Client: How can a nanobody grip a surface where acidic side chains, which favor water, lie beside hydrophobic ones? That is the problem at this site on exopolysaccharide glucosyl ketal-pyruvate-transferase.

The target is: MQASADTTPLRLHWWKAVPNFGDALSPVVLAHVAGRPVEHAGVRKAEVWAIGSLLQVVKRNFSEPQDHRPVIWGAGLLHPVQGTGFVDHVDIALVRGPITAALLGLELSEFGDPGLLINAVWPQDRAPNGKIGIVPHHSLVDDPVLQALIASDARYQLIDPRGQAQDVCAAIAACDHVFASSLHGLIVADAYGVPNSWLAPIGQSRLKYLDYAASVGRPLRAPINVEDIPTAVLPDPLSPLSYQAGIDACRTALYDRFPKALQAGRAA

The starting nanobody is: EVQLQASGGGLVQAGGSLRLSCAASRSIADMYSMGWYRQAPGKQRELVASITKKGVALYPDSVKGRFAISRDNAENTVYLQMNSLKPEDTAVYYCNTWVSPGLQFWGQGTQVTVSS

Predicted complex (target, then binder):
Amino acid sequence: MQASADTTPLRLHWWKAVPNFGDALSPVVLAHVAGRPVEHAGVRKAEVWAIGSLLQVVKRNFSEPQDHRPVIWGAGLLHPVQGTGFVDHVDIALVRGPITAALLGLELSEFGDPGLLINAVWPQDRAPNGKIGIVPHHSLVDDPVLQALIASDARYQLIDPRGQAQDVCAAIAACDHVFASSLHGLIVADAYGVPNSWLAPIGQSRLKYLDYAASVGRPLRAPINVEDIPTAVLPDPLSPLSYQAGIDACRTALYDRFPKALQAGRAA
Amino acid sequence: EVQLQASGGGLVQAGGSLRLSCAASRSIADMYSMGWYRQAPGKQRELVASITKKGVALYPDSVKGRFAISRDNAENTVYLQMNSLKPEDTAVYYCNTWVSPGLQFWGQGTQVTVSS
């Protein structure tokens, strides 16, 4: 029997309030894994919650049982929450990282941010272009020290996280090195095997960064300040990531734990 | 509120030097960033020097090695030493400060003219 193309959109909730390439990856990666079109859905209608620090929103909407149970596939917490009863009212396939799991009382041994799969959607062979990319958190794009740094040396390339997601990912993938205060700047660099460093996420909670780092087994000690970039010692652009095995484990978990019932050409 | 008074501009021959001063109406010790910009006629305003709270100076390639920014916290003053001046450096020079990443103030411009 020939499987027909599935034209029924999979309903996904993702954060759209501010332009952010990282959140915009959510429908792209989901469509790849599901083999289905994806459309945006409101919090009560979404079948899937994927990329994003969205679990506090899930908590607000699923503290009581509902007529349906959305699938949680790689979402995480922005900050700790009080009360974890909502986890019984959703179907958790996996969460972004072990700190999210611990805060929710989940007994999971596998994790992953779905952004780690973007190199399967938009493949790019490693060919470093001589640039040092800087991917600020979207609230920090206009930081005057960052702007002065960009002006100070043509090797530095501002990669604006508010840009089109495919263009942002291609720019990250091409760099010799990436400095990022954007969480998905780090995750996409990891997905493409680009050596990268954590920039201070001024005004942002550090929980999501530590949660991701723990999921792949990367050390993420203190972030670097933008003014210190010129004196940072950088690895060879072709150096393998020391935590590649953790990235690979997260990728495997993301594919293995995505529900087959939501995939194209599968019977429920 | 921060008021900035820029001074020290003037006419100088190519190869010469000038020192610009920017006096602030309050302490500069805790300002996030201070800088010098310039604008030539028909061109956009461009950064020429920046100095951070901890004293890290940043310059575009067009002035690197010729210009030096410094600060004197005791006098609440930021300086721009401009050496080996070229006719291309002719512009109105402005100082600015960022009290925090979202809050900036500008001084009035001072004209620098470099004759060939």
């Amino acid at each position: 029997m020939q499987a027909s193309a599935d034209t029924t959109p999979l309903r996904l909730h993702w954060w759209k309030a501010v332009p952010n390439f990282g959140d915009a990856l959510s429908p792209v990666v989901l469509a790849h894994v599901a083999g289905r079109p994806v459309e945006h859905a409101g919090v009560r209608k979404a079948e899937v919650w994927a990329i994003g620090s969205l679990l506090q929103v899930v908590k607000r909407n699923f503290s009581e049982p509902q007529d349906h149970r959305p699938v949680i596939w790689g979402a995480g917490l922005l900050h700790p929450v009080q009360g974890t009863g909502f986890v019984d009212h959703v179907d958790i396939a996996l969460v972004r990282g072990p700190i999210t799991a611990a805060l929710l009382g989940l007994e999971l041994s596998e994790f992953g941010d779905p952004g780690l799969l973007i190199n399967a959607v938009w493949p790019q062979d490693r060919a470093p272009n001589g640039k040092i990319g800087i991917v600020p958190h979207h609230s920090l794009v206009d930081d005057p020290v960052l702007q002065a740094l960009i002006a100070s040396d043509a090797r530095y390339q501002l990669i604006d996280p508010r840009g089109q997601a495919q263009d942002v990912c291609a720019a990250i993938a091409a760099c010799d090195h990436v400095f990022a205060s954007s969480l998905h700047g780090l995750i996409v660099a990891d997905a493409y095997g680009v050596p990268n460093s954590w920039l201070a996420p001024i005004g942002q909670s550090r929980l999501k960064y530590l949660d991701y780092a723990a999921s792949v087994g990367r050390p993420l000690r203190a972030p670097i300040n933008v003014e210190d970039i010129p004196t940072a010692v950088l690895p060879d652009p072709l150096s393998p990531l020391s935590y590649q095995a953790g990235i690979d484990a997260c990728r495997t978990a993301l594919y293995d734990r995505f529900p087959k019932a939501l995939q194209a050409g599968r019977a429920a | 509120e921060v008021q900035l008074q820029a001074s020290g501009g003037g006419l100088v021959q190519a190869g010469g030097s000038l020192r610009l001063s920017c006096a602030a109406s309050r302490s500069i010790a805790d300002m996030y960033s201070m800088g010098w910009y310039r604008q030539a006629p028909g061109k956009q305003r461009e950064l020429v020097a920046s100095i951070t709270k901890k004293g890290v100076a940043l310059y575009p390639d067009s002035v690197k090695g010729r210009f030096a920014i410094s600060r004197d916290n005791a006098e609440n003053t930021v300086y721009l030493q401009m050496n080996s001046l070229k006719p291309e450096d002719t512009a109105v020079y402005y100082c600015n400060t960022w009290v925090s990443p979202g809050l900036q103030f500008w001084g009035q411009g001072t004209q620098v003219t470099v004759s060939s």

Consultant: All structures and mutation effects here are inferred from computer predictions, not measured. Numbering is sequential along each chain, and every residue I cite from 139 upward is the target's.

Initially, binder Y32 in CDR1 and W98 in CDR3 sit against target P144. In CDR2, T52 and K54 engage E227, while L58 covers part of a target helix.

Client: What does the first step, T52I with L58F, do?

Consultant: The modelled interaction gets much weaker. Isoleucine cannot make T52's hydrogen bond to E227, and phenylalanine may crowd L58's place against A148, L149 and S152. No reliable pose emerges, so these reasons are inferences.

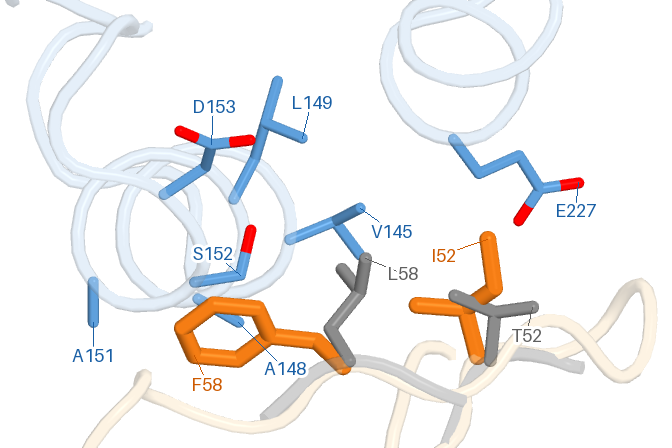
T52I and L58F near target E227 and L149, with old side chains gray, new ones orange and target residues blue. Dashes in these pictures mark polar contacts in a single prediction; only those that persist from model to model count as bonds in the text.

Client: And T52F with Y59S?

Consultant: This is predicted to bind far more weakly, with no dependable placement. Y59 only grazes the target, so I suspect the bulky ring replacing T52 beside V145 and E227.

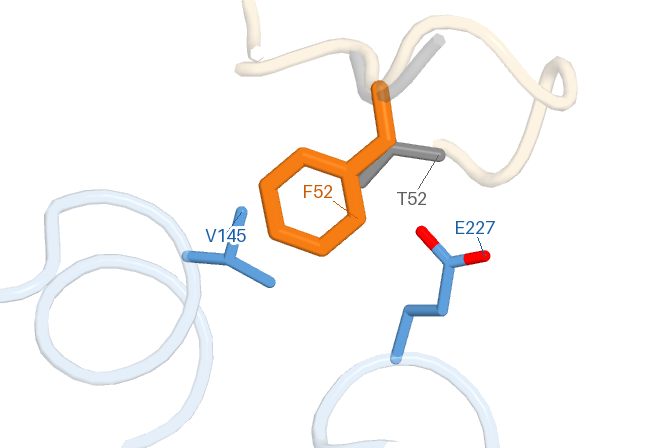
T52F beside target V145 and E227.

Client: What about Y32R, S33T and L58T?

Consultant: They are expected to reduce affinity sharply. Y32 hydrogen-bonds to D143 and lies against P144 and V145, which S33 skims. Losing that ring and shortening L58 may cost packing, but the new contacts are uncertain.

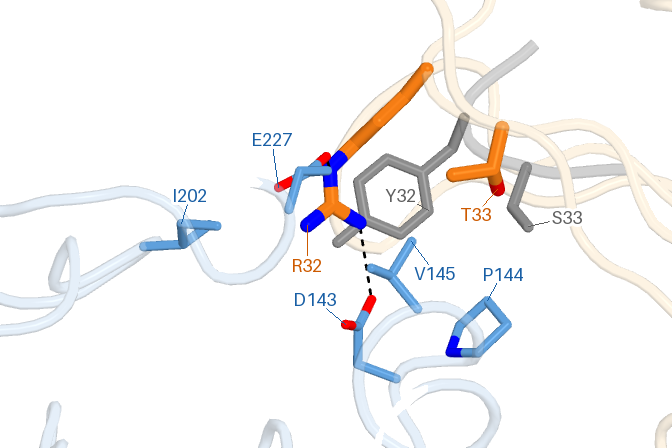
Y32R and S33T near target D143, P144 and V145.

Client: How do T52Y and L58P fare?

Consultant: Predicted binding is much weaker, and the pose is unresolved. Tyrosine is probably too large for T52's spot by E227, while proline sacrifices leucine's reach to the helix and may distort the binder's backbone.

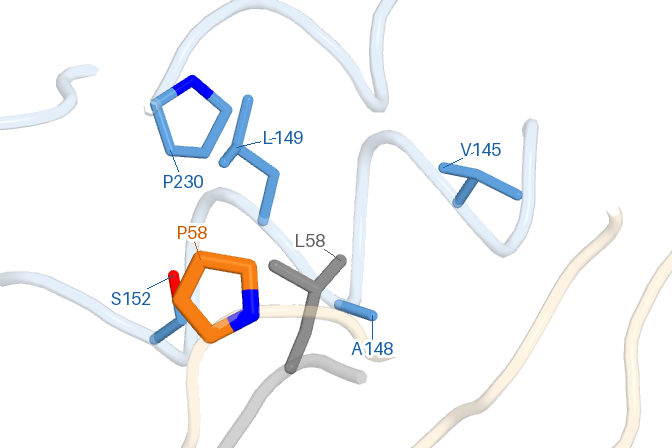
L58P facing target A148, L149 and S152.

Client: And Y32R, K53S and W98L?

Consultant: The modelled interaction weakens greatly, so the starting design remains the current lead. K53 has no steady partner, but both aromatic rings touching P144 disappear together. That may explain it, though no trustworthy structure confirms this.

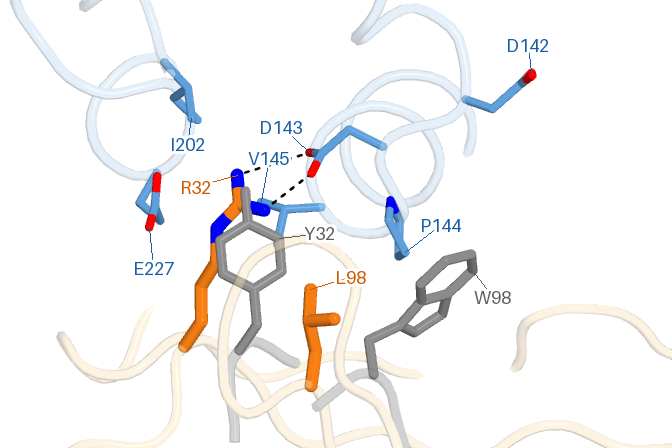
Y32R and W98L around target D143 and P144.

Client: What happens with K54R and W98F?

Consultant: This pair is expected to enhance affinity, and it becomes the current lead. Arginine keeps lysine's salt bridges to E227 and D228, and phenylalanine rests on P144 as tryptophan does. Arginine's broad charged group may suit paired carboxylates, but the unchanged contacts don't explain the gain.

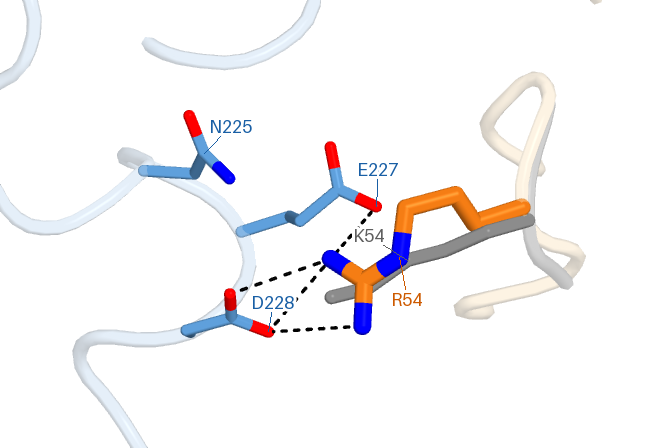
K54R with target E227 and D228.

Client: From there, R54Y and L58P?

Consultant: The variant is predicted to bind much more weakly and cannot be placed reliably. Tyrosine lacks the charge for the salt bridges to E227 and D228, and proline again removes the leucine against A148 and L149. Either could be responsible.

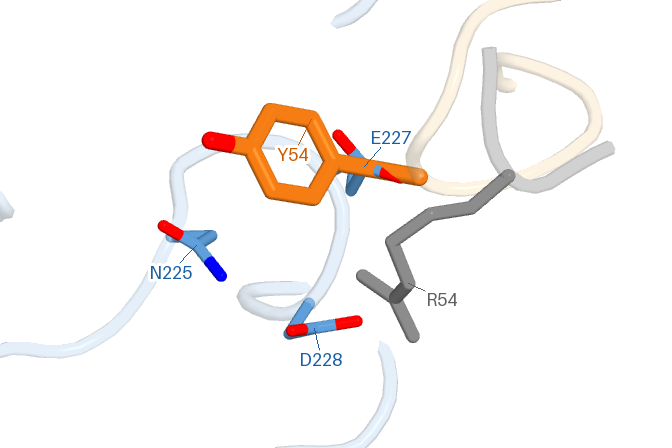
R54Y with target E227 and D228.

Client: What of T52L with L58E?

Consultant: Expected affinity falls steeply, leaving no clear pose. Leucine cannot hydrogen-bond to E227, and glutamate would bring a charge against nonpolar A148 and L149 on an already acidic surface.

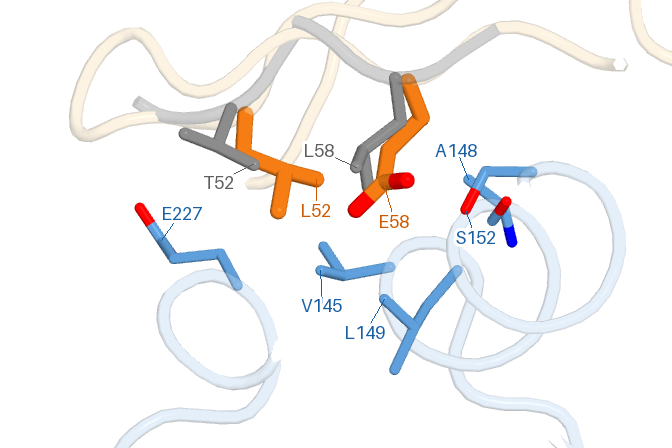
T52L and L58E near target E227, A148 and L149.

Client: And the step combining Y32R, T52S and P101G?

Consultant: The modelled interaction gets stronger, and all three mutations carry forward. R32 forms a salt bridge with D143, replacing tyrosine's hydrogen bond, and touches L140 and I202. S52 keeps the hydrogen bond to E227, while position 101 in CDR3 stays peripheral.

The pose also shifts. Binder S33 gains a hydrogen bond to D143, and framework Y37 meets P144 and hydrogen-bonds to Q147. In exchange, R54 loses its packing against E227, L58 leaves A148, and K64 loses its hydrogen bond to the S152 backbone. Y32R also appears in two earlier losses, so its value seems to depend on the surrounding sequence.

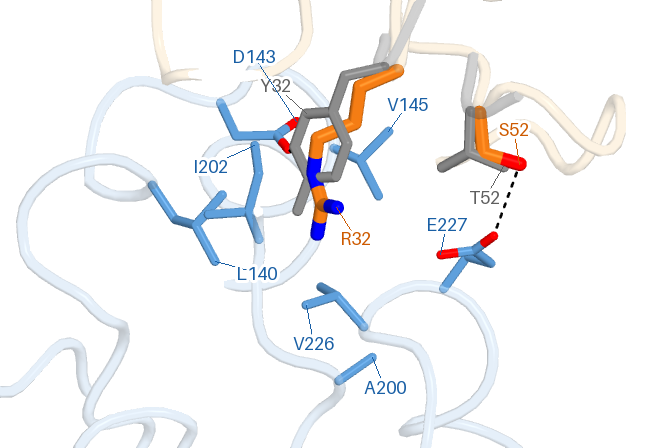
Y32R and T52S with target L140, D143 and E227.

Client: What do S33Y and S50A do?

Consultant: They are expected to reduce affinity greatly. Tyrosine probably cannot fit where S33 bonds to D143, and alanine strips the hydroxyl from S50, which lies against P144 and V145. The resulting arrangement is uncertain.

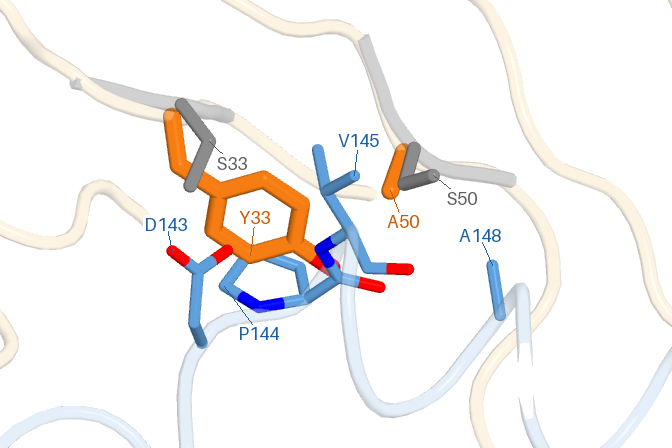
S33Y and S50A near target D143, P144 and V145.

Client: How about Y59W, F98W and S100A?

Consultant: That design is predicted to bind more weakly. W98 touches the same residues as F98, namely L140, D142, D143 and P144, and position 59 stays marginal. However, A100 loses serine's faint contact with I202, and binder Y37 comes off P144, perhaps displaced by the larger ring at 98.

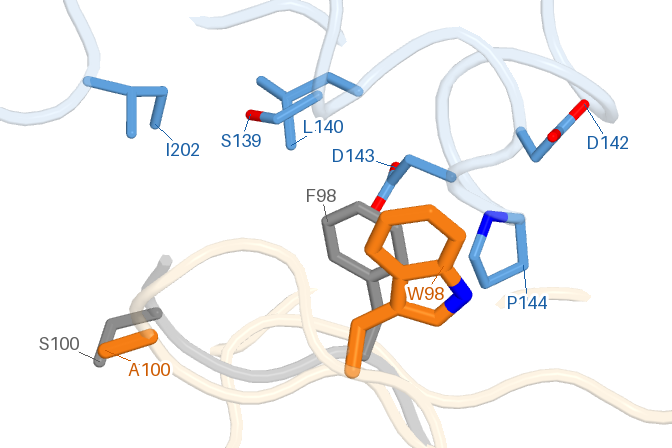
F98W and S100A near target L140, P144 and I202.

Client: And V99F, S100D and Q104S, all in CDR3?

Consultant: This variant is predicted to bind more tightly and becomes the current lead. D100 settles against I202, which serine only brushes, while R32 lets go of it. Neither F99 nor S104 holds a steady target contact. Aspartate is an unusual partner for isoleucine, so the contacts explain this only partly.

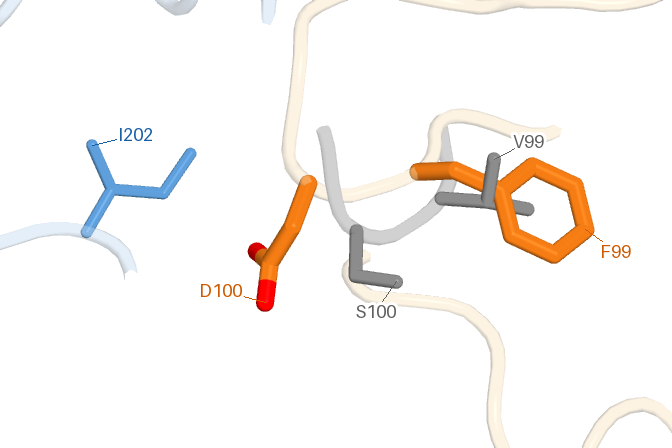
V99F and S100D with target I202.

Client: What follows from F98I and D100N?

Consultant: The modelled interaction gets weaker. I98 keeps D143 and P144 but loses L140 and D142, suggesting that a ring spans this patch better. N100 also retains only a light touch on I202.

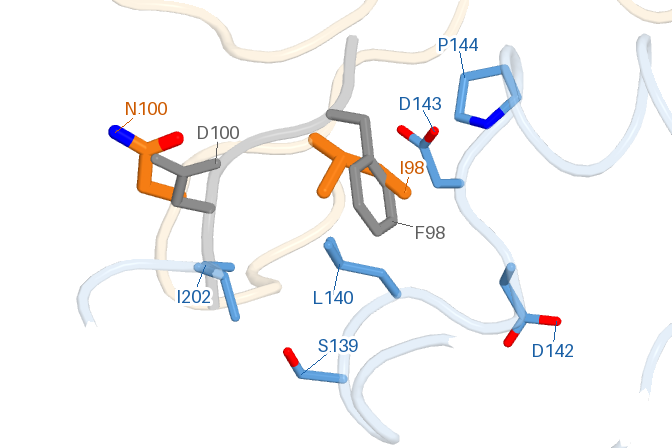
F98I and D100N near target L140, D142, P144 and I202.

Client: And R54N, F98H and G102H?

Consultant: Predicted affinity drops heavily, and no convincing pose remains. Asparagine cannot form R54's salt bridges, and histidine offers P144 a smaller, more polar ring. G102 only skims S139, so its part is unclear.

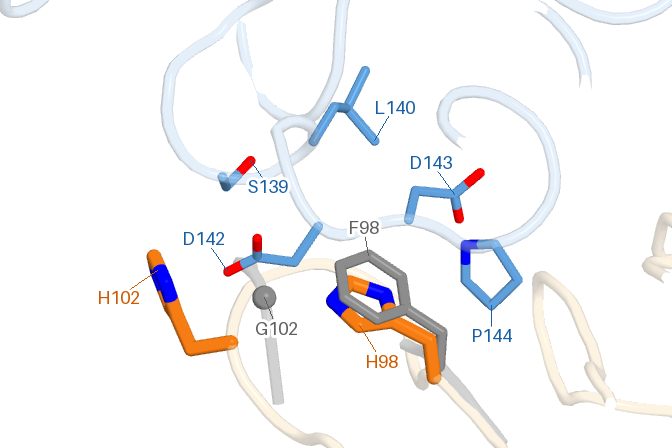
F98H and G102H near target S139, L140 and P144.

Client: What about S33F, I51M and R54A?

Consultant: These are expected to reduce affinity substantially. The new geometry is undetermined, but phenylalanine cannot keep S33's hydrogen bond to D143, nor can alanine pair with E227 and D228. I51 has little contact with V145 to lose.

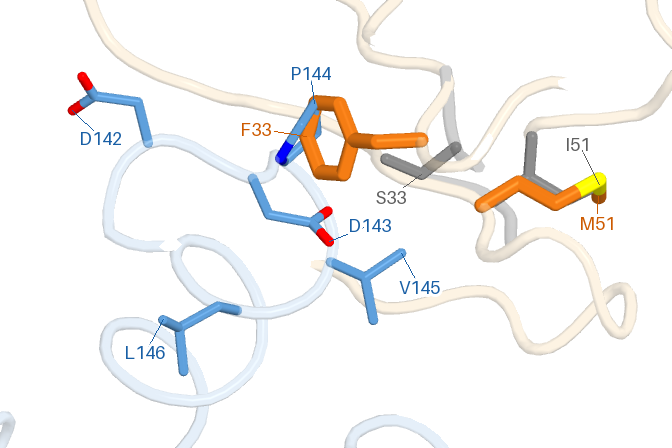
S33F and I51M near target D143 and V145.

Client: And S33N, S52Y and G102Q?

Consultant: The modelled interaction becomes far weaker, without a credible pose. The two serines hydrogen-bond to D143 and E227. Their replacements can also donate hydrogen bonds, so size seems the likelier problem, though glutamine at 102 could also alter the loop.

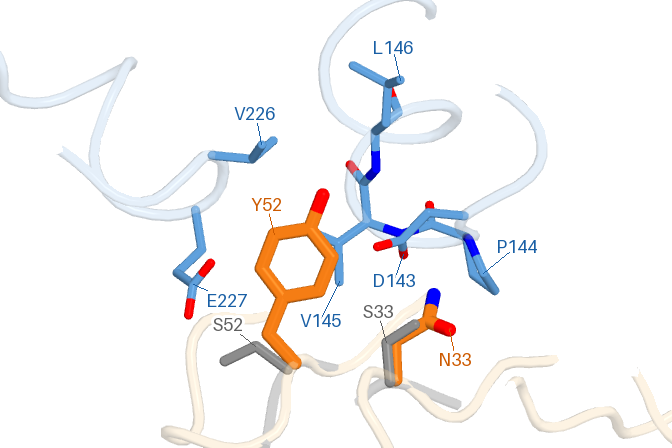
S33N and S52Y near target D143, V145 and E227.

Client: Which design comes out best overall?

Consultant: The one carrying Y32R, T52S, K54R, W98F, V99F, S100D, P101G and Q104S. It is predicted to bind far more tightly than the start, with a confidently modelled interface.

Its sequence is: EVQLQASGGGLVQAGGSLRLSCAASRSIADMRSMGWYRQAPGKQRELVASISKRGVALYPDSVKGRFAISRDNAENTVYLQMNSLKPEDTAVYYCNTFFDGGLSFWGQGTQVTVSS

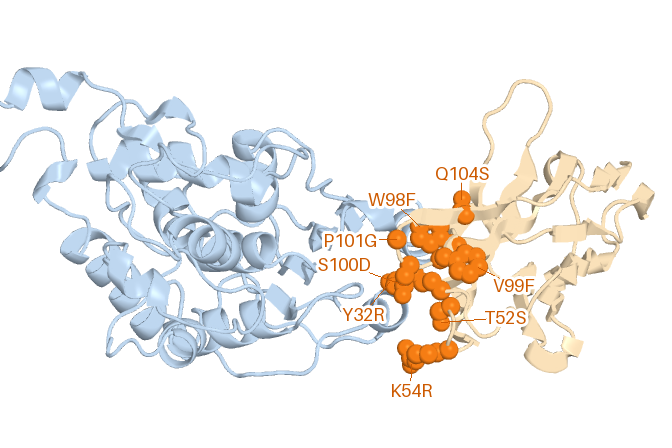
The final complex, with the target pale blue, the binder pale orange and mutated side chains as orange spheres.

Client: So what does this target want from a binder?

Consultant: The predictions favor meeting each acidic patch with a positive charge and a small hydroxyl: binder R32 and S33 at target D143, and R54 and S52 at E227, with R54 also reaching D228. For the nonpolar surface, they favor an aromatic ring at 98, apparently phenylalanine, over L140 and P144, and leucine at 58 against L149. Framework Y37, L47, P60 and D61 line the target helix, while D100 meets I202.

They disfavor bulk at 33 and 52, a neutral residue at 54, and replacing L58 with a polar residue, proline or phenylalanine. Because every step changes several residues, these are patterns across combinations, and no single mutation's effect is isolated.